Side-chain changes in a minibinder against an XRE-family transcriptional regulator

The target was a transcriptional regulator containing an XRE-family HTH domain, from Thermoflavimicrobium dichotomicum.

Target sequence: MTVMGLKRGLLNSFRGDKMILSEEQYLRQKESLAHMTSDREKLCKELKAKGKDDGYIEQFLTYRFMMYDDVKWDVEEYERVKNGEFDKENVMLDQIGKHLIRLRIWRGLSQEELAKKVGFTLEQIQKYERFEYQGLPFSKLNEILQVLGVEKITIVPGYSDPNYGEFMNKRRFAMQEMSNTKDEMAATSEEKRQAG

Starting minibinder: DEEEKEKILSALKKEIQRLLRRIKYALKKQRDKLKKQLVKVIALYFRVESGDGDDDEDEERIKSIGKKLEKMSIDELKAIVKLLQ

Co-folded model of the target and the binder:
């Protein structure tokens, strides 16, 4: 396998990290995955017939079908979400947009049905989900959560900025050092009065 | 040819970052599958980086790297990935 063959296959296969957002998209991607699976199996058989060992075959298929793994992950993720196979209660804050999408899919709501329930157009929901709800007003977040059946949110305070904890520690140590210096100055003044 | 190599390496770095992001947020039961995929893509990166060498020593070195990667933890693999940046 040459670098030239690798370049051609890899350059055409890379896509952004995108969720499947609708049943129609899922069915198209599932069909595409089936074709890729068939093509991959056919190439595997051809390479075995040419006497290639399993290690060579694995690397070649990985190079040739990089998109296959990504599409397979996306299809399986949609299926897991529909079946409720995700953490519904505990999500990192930077994943809240994806979580809203997962909750919608799990609840069996189409994008159009969600749009109607929250007073958005279909196009607005499609855009928000494409960008994982970046820029969604907080008031709209509450409306969406209620439609998705979320009764409460638990906020777990922590130090997600590694510098914040260190900053607070530096401030605490500085305040302690100022207190120690004040005590040392008072003790030095007492020594002068006694000596004097 | 060197320019084409750099384009492929850049694309592989992007795929590695996708896999690391998936691992970060994946359910525990999905992490082994994603780790195997990550190892394959990192091994591919090293093969492409080394070029079109096809003597037996280059092939054995690449196999050895692959076997070492398979034994690494997710944190060790993240450290390797930082060296690729």
């Amino acid at each position: 396998m040459t670098v030239m063959g690798l370049k051609r296959g890899l350059l055409n296969s890379f896509r952004g990290d995108k969720m499947i957002l609708s049943e129609e998209q899922y069915l198209r991607q599932k069909e595409s995955l089936a074709h890729m699976t068939s093509d991959r199996e056919k190439l595997c058989k051809e390479l075995k017939a040419k006497g290639k060992d399993d290690g060579y075959i694995e690397q070649f298929l990985t190079y040739r079908f990089m998109m296959y793994d990504d599409v397979k992950w996306d299809v399986e993720e949609y299926e897991r979400v529909k079946n409720g196979e995700f953490d519904k209660e505990n999500v990192m804050l930077d994943q809240i947009g994806k979580h809203l999408i997962r909750l919608r899919i799990w609840r069996g709501l189409s994008q159009e049905e969600l749009a109607k329930k929250v007073g958005f157009t279909l196009e607005q929901i499609q855009k928000y989900e494409r960008f994982e709800y970046q820029g969604l007003p907080f008031s709209k977040l509450n409306e969406i959560l209620q439609v998705l059946g979320v009764e409460k949110i638990t906020i777990v305070p922590g130090y997600s900025d590694p510098n914040y904890g260190e900053f607070m520690n530096k401030r605490r140590f500085a305040m302690q050092e100022m207190s120690n210096t004040k005590d040392e100055m008072a003790a030095t003044s007492e020594e002068k009065r006694q000596a004097g | 040819d060197e320019e084409e190599k750099e384009k492929i390496l850049s694309a592989l770095k992007k795929e590695i970052q996708r896999l690391l992001r998936r691992i970060k947020y994946a359910l525990k039961k999905q992490r082994d599958k994603l780790k195997k995929q990550l190892v394959k893509v990192i091994a591919l990166y090293f093969r492409v980086e080394s070029g079109d060498g096809d003597d037996d020593e280059d092939e054995e070195r690449i196999k050895s790297i692959g076997k070492k990667l398979e034994k690494m933890s997710i944190d060790e693999l993240k450290a390797i990935v930082k060296l690729l940046q």

Every structure and outcome here reflects a computed picture of the interface, and none was measured in a laboratory.

In the first round, K14A gave a better predicted binder and was kept. Neither lysine nor alanine at this helix 1 position made a steady contact with the target. The binder shifted and its Asp1 lost a salt bridge to target Lys7, so the contacts did not explain the gain.

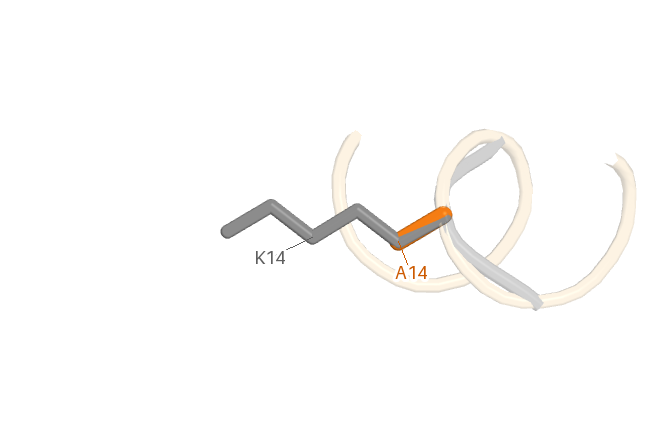
K14A, with the old side chain gray and the new one orange; target residues, blue in close-ups, are too distant to appear here. Only one of the repeated predictions is pictured each time, with dashes for its possible hydrogen bonds; the text goes by what most predictions agree on, which may be fewer bonds.

Round 2, L12E+E15K+F46M, was strongly disfavored by the calculation, which could no longer place the binder reliably. In helix 1, Leu12 had rested against target Leu10 and Glu15 against target Met66, while Phe46 in helix 2 had touched target Met178. Putting a charge into the hydrophobic contact at position 12 was a plausible cause, though it was not tested separately.

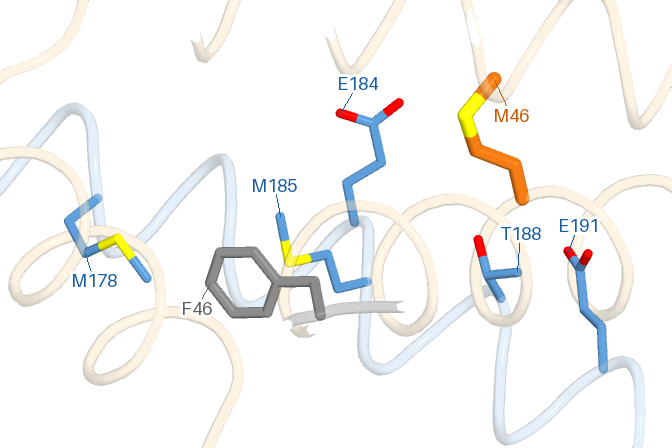
F46M overlaid on the earlier pose, near target Met178, Glu184 and Met185.

L12P alone, in round 3, made a far poorer predicted binder, again without a dependable pose. Proline removed the leucine that had met target Leu10 and, lacking a backbone amide hydrogen, probably disturbed helix 1 as well.

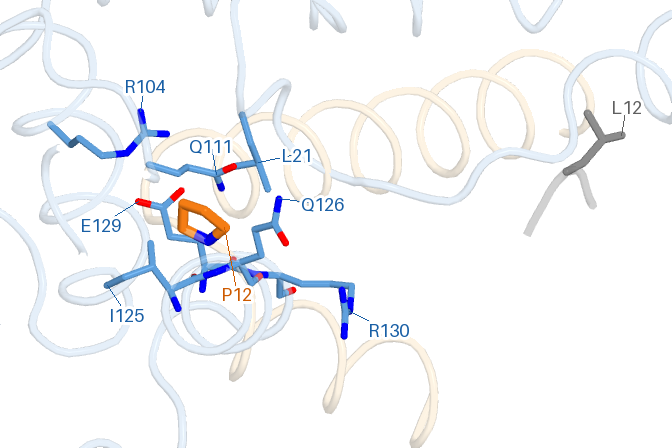
L12P overlaid on the earlier pose, with target residues including Leu21, Arg104 and Ile125.

The calculation favored E15K+R18K in round 4, and both helix 1 substitutions were carried forward. Binder Glu15 had sat near the like charge of target Asp70. Lys15 formed a salt bridge with that aspartate, stayed against target Met66 and added a hydrogen bond to its backbone. Binder Lys18 preserved the arginine's contacts with target Asp17 and Asp70. Turning repulsion into attraction seemed a likely contribution, although the substitutions came together and the shifted pose also paired binder Lys63 with target Asp53.

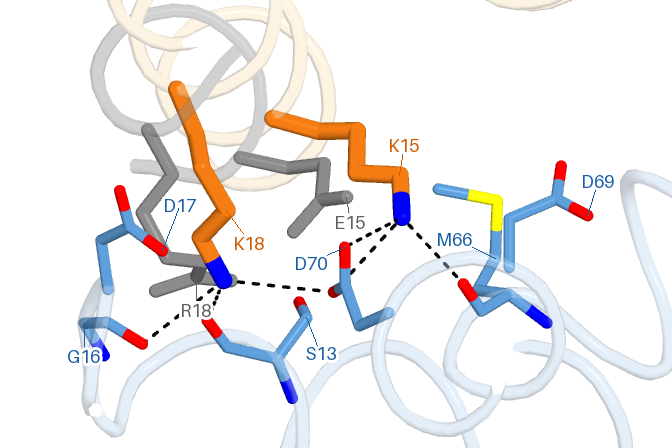
E15K+R18K beside target Asp17, Met66 and Asp70.

Round 5, A11I+K40R+E59R, came out level with the best design so far and was not kept. In helix 2, the new Arg40 bridged to target Glu58 and Asp69. Perhaps offsetting this, Ile11 in helix 1 lost the alanine's contact with target Phe14, and Arg59 in helix 3 approached the like charge of target Lys52.

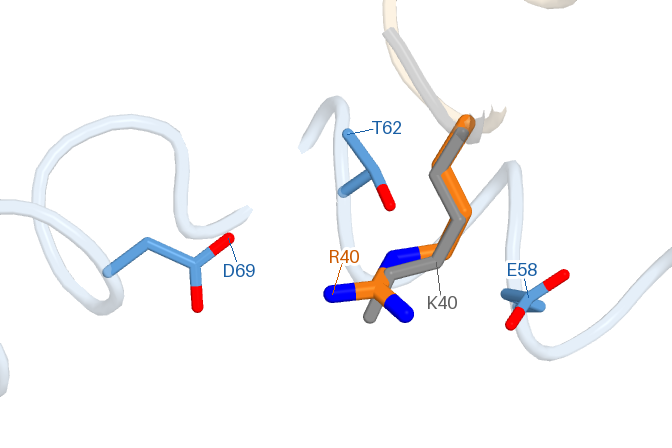
K40R with target Glu58, Thr62 and Asp69.

I8F+A11I+K40R, in round 6, also left the prediction essentially unchanged. In helix 1, Phe8 reached target Leu6 and Tyr63 as well as Leu10, and Ile11 covered target Leu10 and Phe14. Binder Arg40 again paired with target Glu58. The added contacts brought no evident benefit, and the set was dropped.

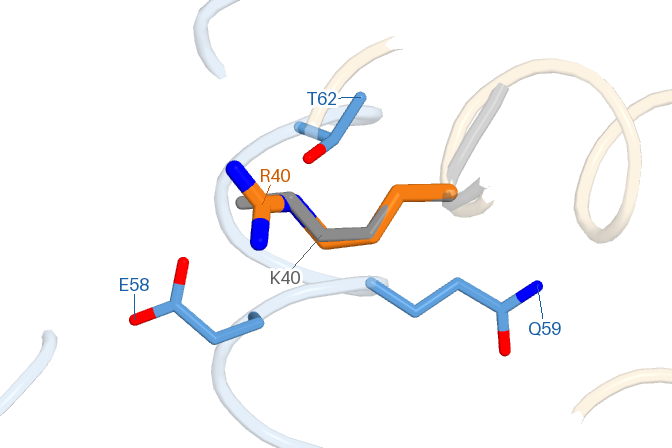
K40R with target Glu58, Gln59 and Thr62.

Round 7 tried K15R+K18Q+L27W, a poorer predicted binder. Binder Arg15 bridged to target Asp69 and Asp70 but let go of Met66, and the neutral Gln18 lost the salt bridge to target Asp70. In the loop after helix 1, Trp27 settled against target Glu85 and Phe86, which leucine had only grazed. The losses along the helix may have outweighed that gain.

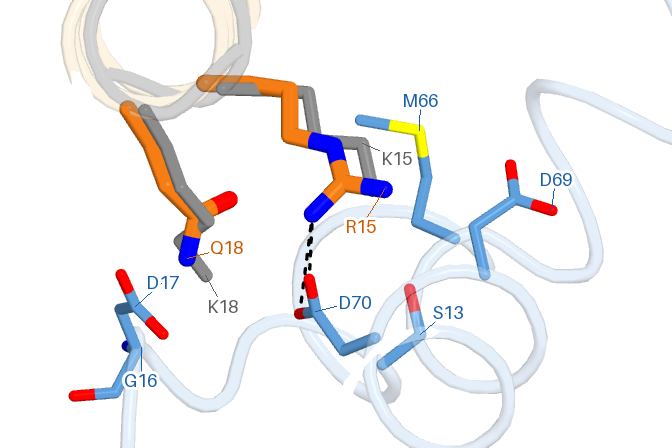
K15R+K18Q near target Asp17, Met66, Asp69 and Asp70.

In round 8, Q37E+A43I+L44F was heavily disfavored. All three sat in helix 2. Glu37 put a negative charge beside target Asp69, Ile43 lost the backbone hydrogen bond to target Gln59, and Phe44 lay against target Gln59 and Tyr63 instead of Thr62 and Tyr63. Repulsion and extra bulk could together have displaced the helix.

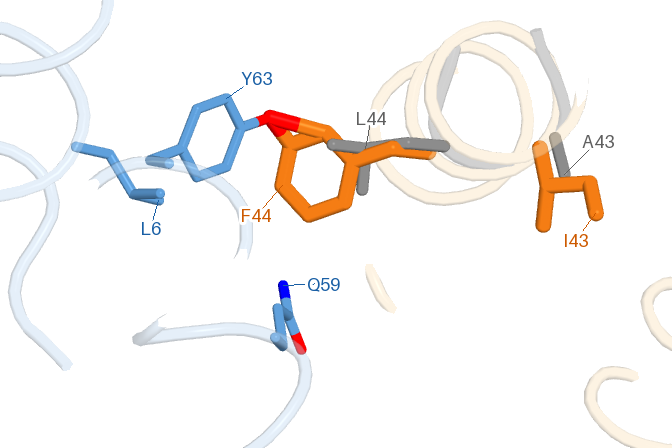
A43I+L44F with target Leu6, Gln59 and Tyr63.

A11I+Q30H+A43I produced a better predicted binder in round 9 and became the best design so far. Binder Ile11 spanned target Leu10 and Phe14, where alanine had reached only Phe14. In helix 2, His30 kept the glutamine's contact with target Trp73 and added Arg80, while Ile43 leaned on target Gln59. As the pose adjusted, binder Arg22 gained a salt bridge to target Asp74 and binder Ala26 met target Trp73. Both isoleucines had appeared in discarded sets, so the benefit may have depended on the histidine or on the combination.

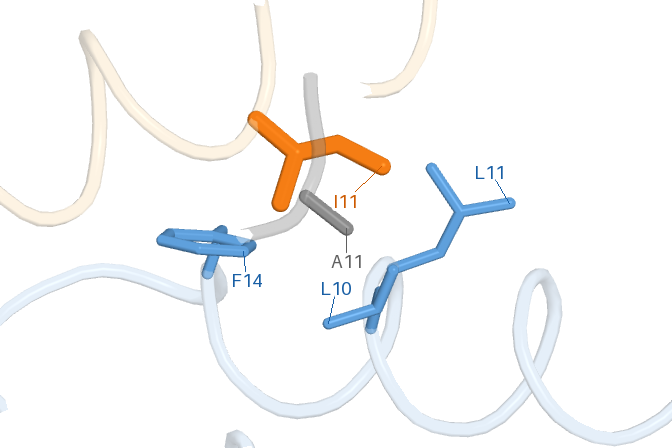
A11I beside target Leu10, Leu11 and Phe14.

Round 10, K7E+S10E+D55E, was favored by the calculation, and all three were retained. In helix 1, binder Lys7 had faced the target's own Lys7, and glutamate replaced that repulsion with a salt bridge. Binder Glu10 reached target Leu11 and paired with Arg15, where serine had had no steady partner. Loop position 55 stayed free of lasting contacts, which suggested that matching this basic patch was the useful change.

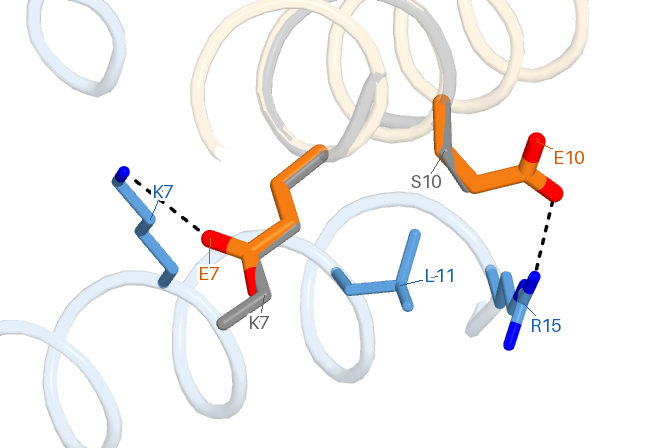
K7E+S10E with target Lys7, Leu11 and Arg15.

With A14K+R21K+A79P, round 11 yielded a poorer predicted binder. Arg21 in helix 1 had hydrogen-bonded to the backbone of target Phe14 and Gly16 and paired with Asp17. Lysine, lacking the broad guanidinium group, merely brushed target Gln95. Binder Lys14 still touched target Phe14, as alanine had by then. Pro79 made no steady contact but might have strained helix 4, so the cause remained uncertain.

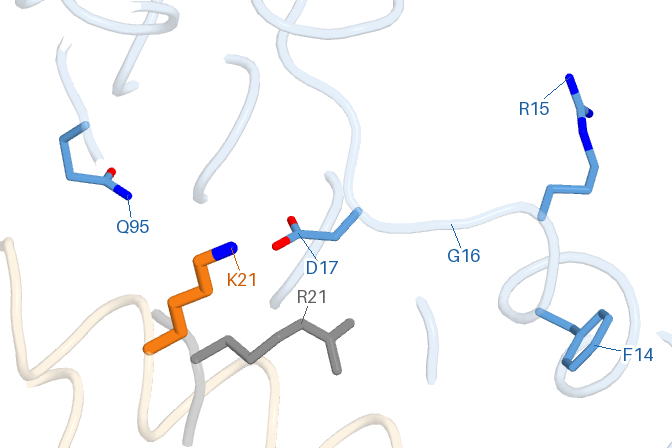
R21K with target Phe14, Gly16, Asp17 and Gln95.

L27Q+K33E+R61M was neither favored nor disfavored in round 12 and was set aside. In helix 2, Glu33 gave up the lysine's contact with target Trp73 and salt bridge to Glu76, but also ended its repulsion with target Arg80, possibly an even trade. Loop position 27 and helix 3 position 61 had little contact before or after.

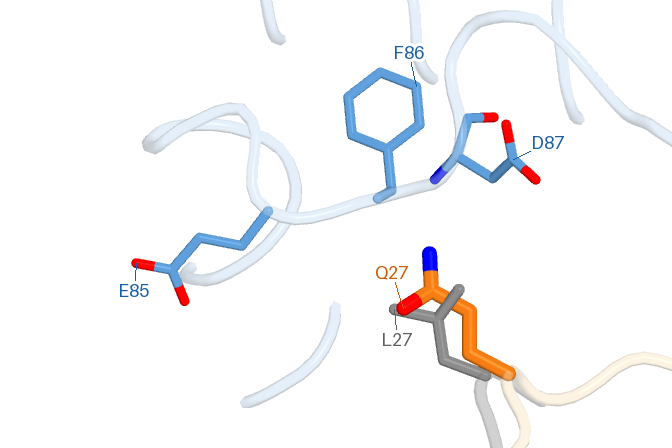
L27Q near target Glu85, Phe86 and Asp87.

Round 13, A26G+L27Q+R47L, made no appreciable difference to the prediction and was not adopted. In the binder's loop, Gly26 lost the contact with target Trp73 while Gln27 hydrogen-bonded to the backbone of target Glu85. Leu47 in helix 2 engaged target Gln59 more fully than arginine had. These changes may have roughly cancelled.

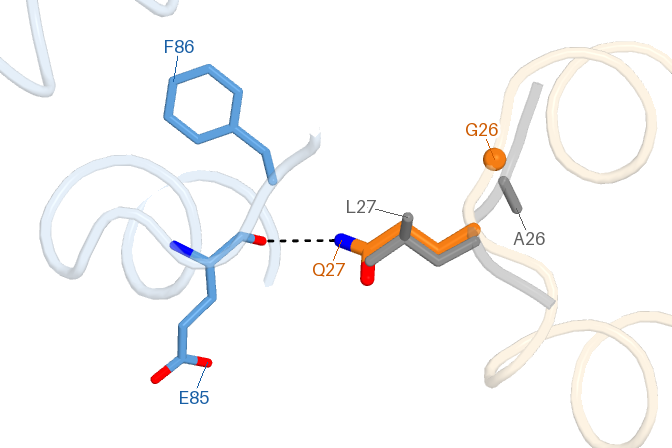
A26G+L27Q with target Glu85 and Phe86.

In round 14, R22K+A26G+K40R roughly matched the best design so far, which stayed in place. Lys22 in helix 1 held on to target Asp70 and Trp73 but not Asp74, and binder Gly26 again lost Trp73. Binder Arg40 bridged to target Glu58 instead of Asp69. A single salt bridge from position 22 appeared sufficient in this setting.

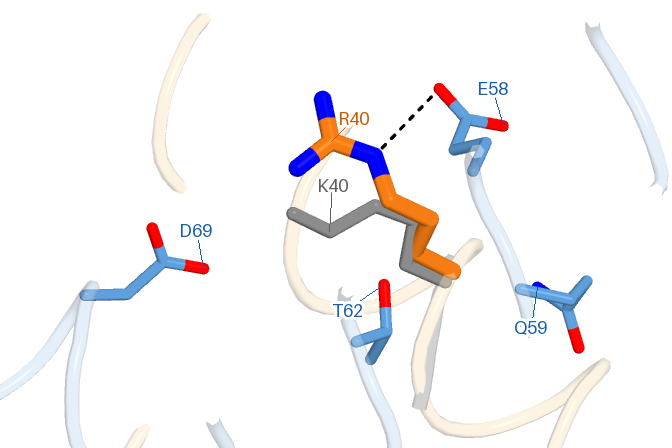
K40R among target Glu58, Gln59, Thr62 and Asp69.

The calculation was indifferent to K40R+R61A+I65V in round 15, and none was kept. Binder Arg40 paired with both target Glu58 and Asp69, while the two helix 3 positions had little or no contact to lose. Once again, a set containing this arginine showed no net gain.

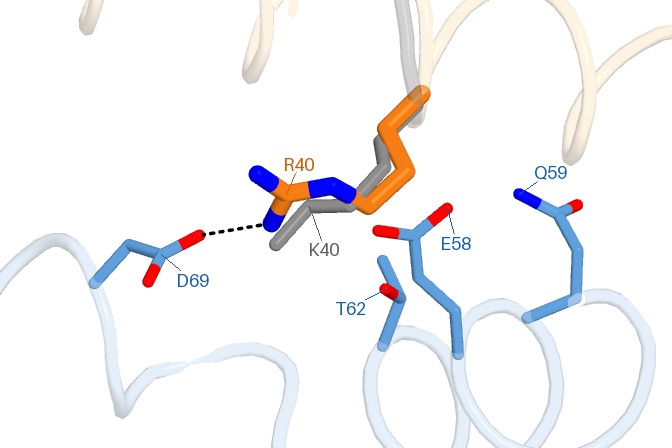
K40R alongside target Glu58, Gln59, Thr62 and Asp69.

I8M+A26G, in round 16, gave a comparable predicted binder and was likewise left behind. Binder Met8 lay against target Tyr63 just as isoleucine had. Glycine removed the loop's contact with target Trp73 while binder Leu27 gained one with target Phe86, suggesting that the loop could adapt.

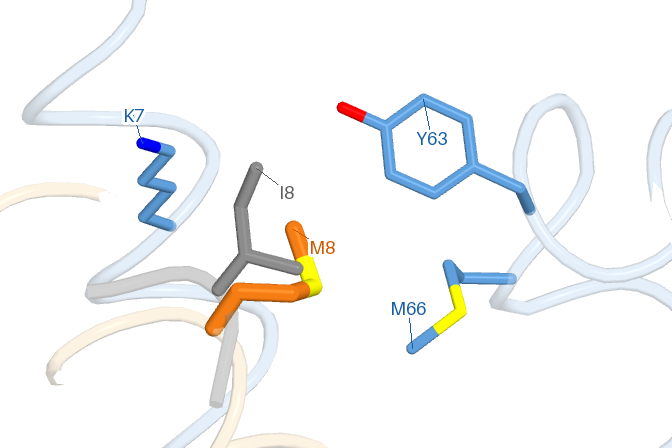
I8M with target Lys7, Tyr63 and Met66.

Round 17, A14V+F46N+L83F, was disfavored. Binder Val14 still touched target Phe14, Asn46 lost a marginal contact with target Lys192, and Phe83 in helix 4 met target Met178 instead of Met185. In the shifted pose, binder Lys18 lost its salt bridge to target Asp70, and binder Arg21 its hydrogen bond to target Phe14. The branched valine may have nudged helix 1, though its effect was not isolated.

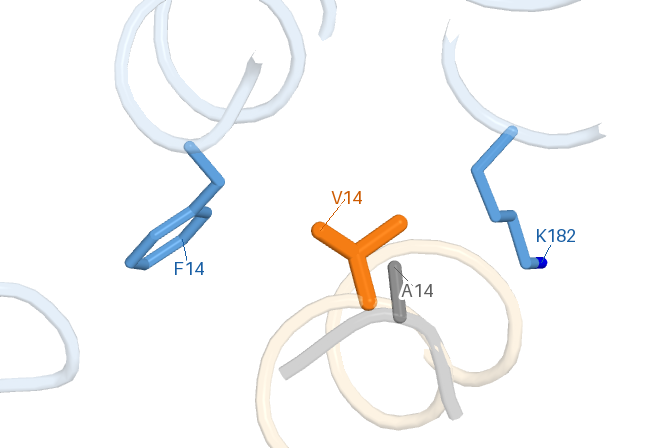
A14V with target Phe14 and Lys182.

In round 18, I8Y+R22E+Y25L was a far poorer predicted binder, with no reliable placement on the target. All three lay in helix 1. Glu22 put an acid where arginine had paired with target Asp70 and Asp74. Leu25 removed a tyrosine that had hydrogen-bonded to target Asp94 and rested on Met92 and Gln95, and Tyr8 enlarged the side chain facing target Tyr63. Any of these could have contributed.

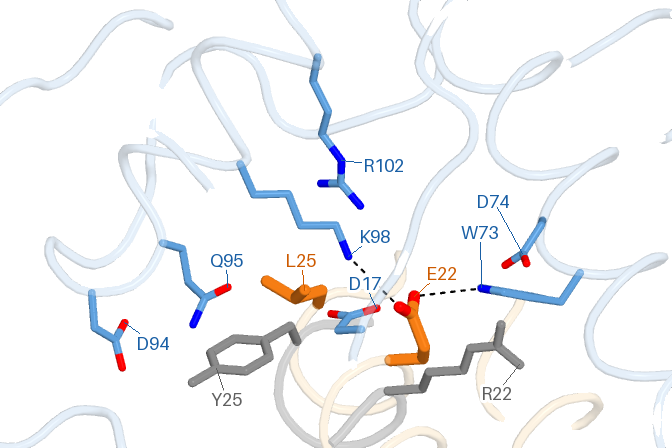
R22E+Y25L with target Trp73, Asp74, Asp94 and Gln95.

The best design overall came from round 10 and carried K7E+S10E+A11I+K14A+E15K+R18K+Q30H+A43I+D55E. It was a far better predicted binder than the starting design, with a confidently modelled interface.

Final sequence: DEEEKEEILEILKAKIQKLLRRIKYALKKHRDKLKKQLVKVIILYFRVESGDGDEDEDEERIKSIGKKLEKMSIDELKAIVKLLQ

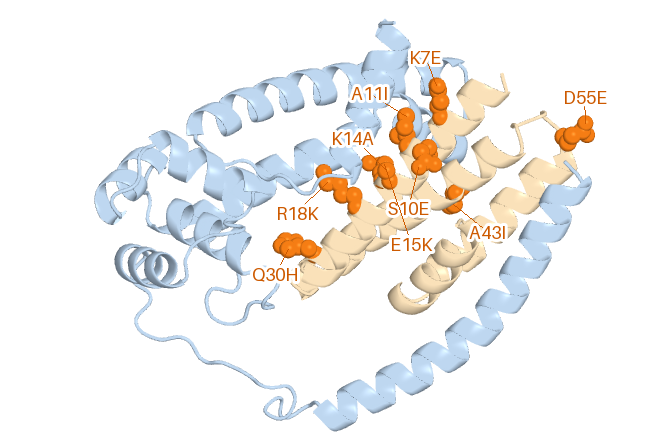
The final complex, with the target pale blue, the binder pale orange and side chains that differ from the start as orange spheres.

Taken together, the predictions favored an interface carried by helices 1 and 2, with charge matched patch by patch. That meant glutamates at binder positions 7 and 10 for target Lys7 and Arg15, lysines at 15 and 18 and a basic residue at 22 around target Asp70, and arginine at 21 for target Asp17 and the nearby backbone. They also favored hydrophobic side chains at binder positions 8, 11, 12 and 44 against target Leu10, Phe14, Tyr63 and Met66, with a small alanine at binder position 14. Binder Tyr25 at target Asp94, His30 at target Trp73 and Ile43 at target Gln59 completed the preferred surface, although most of these choices were tested only in combination.

The disfavored sets suggested avoiding proline within helices, acids at binder positions 12, 22 and 37, and loss of the positive charge at 18. Sets that added contacts through arginine at 40 or substitutions at loop position 27 brought no predicted advantage.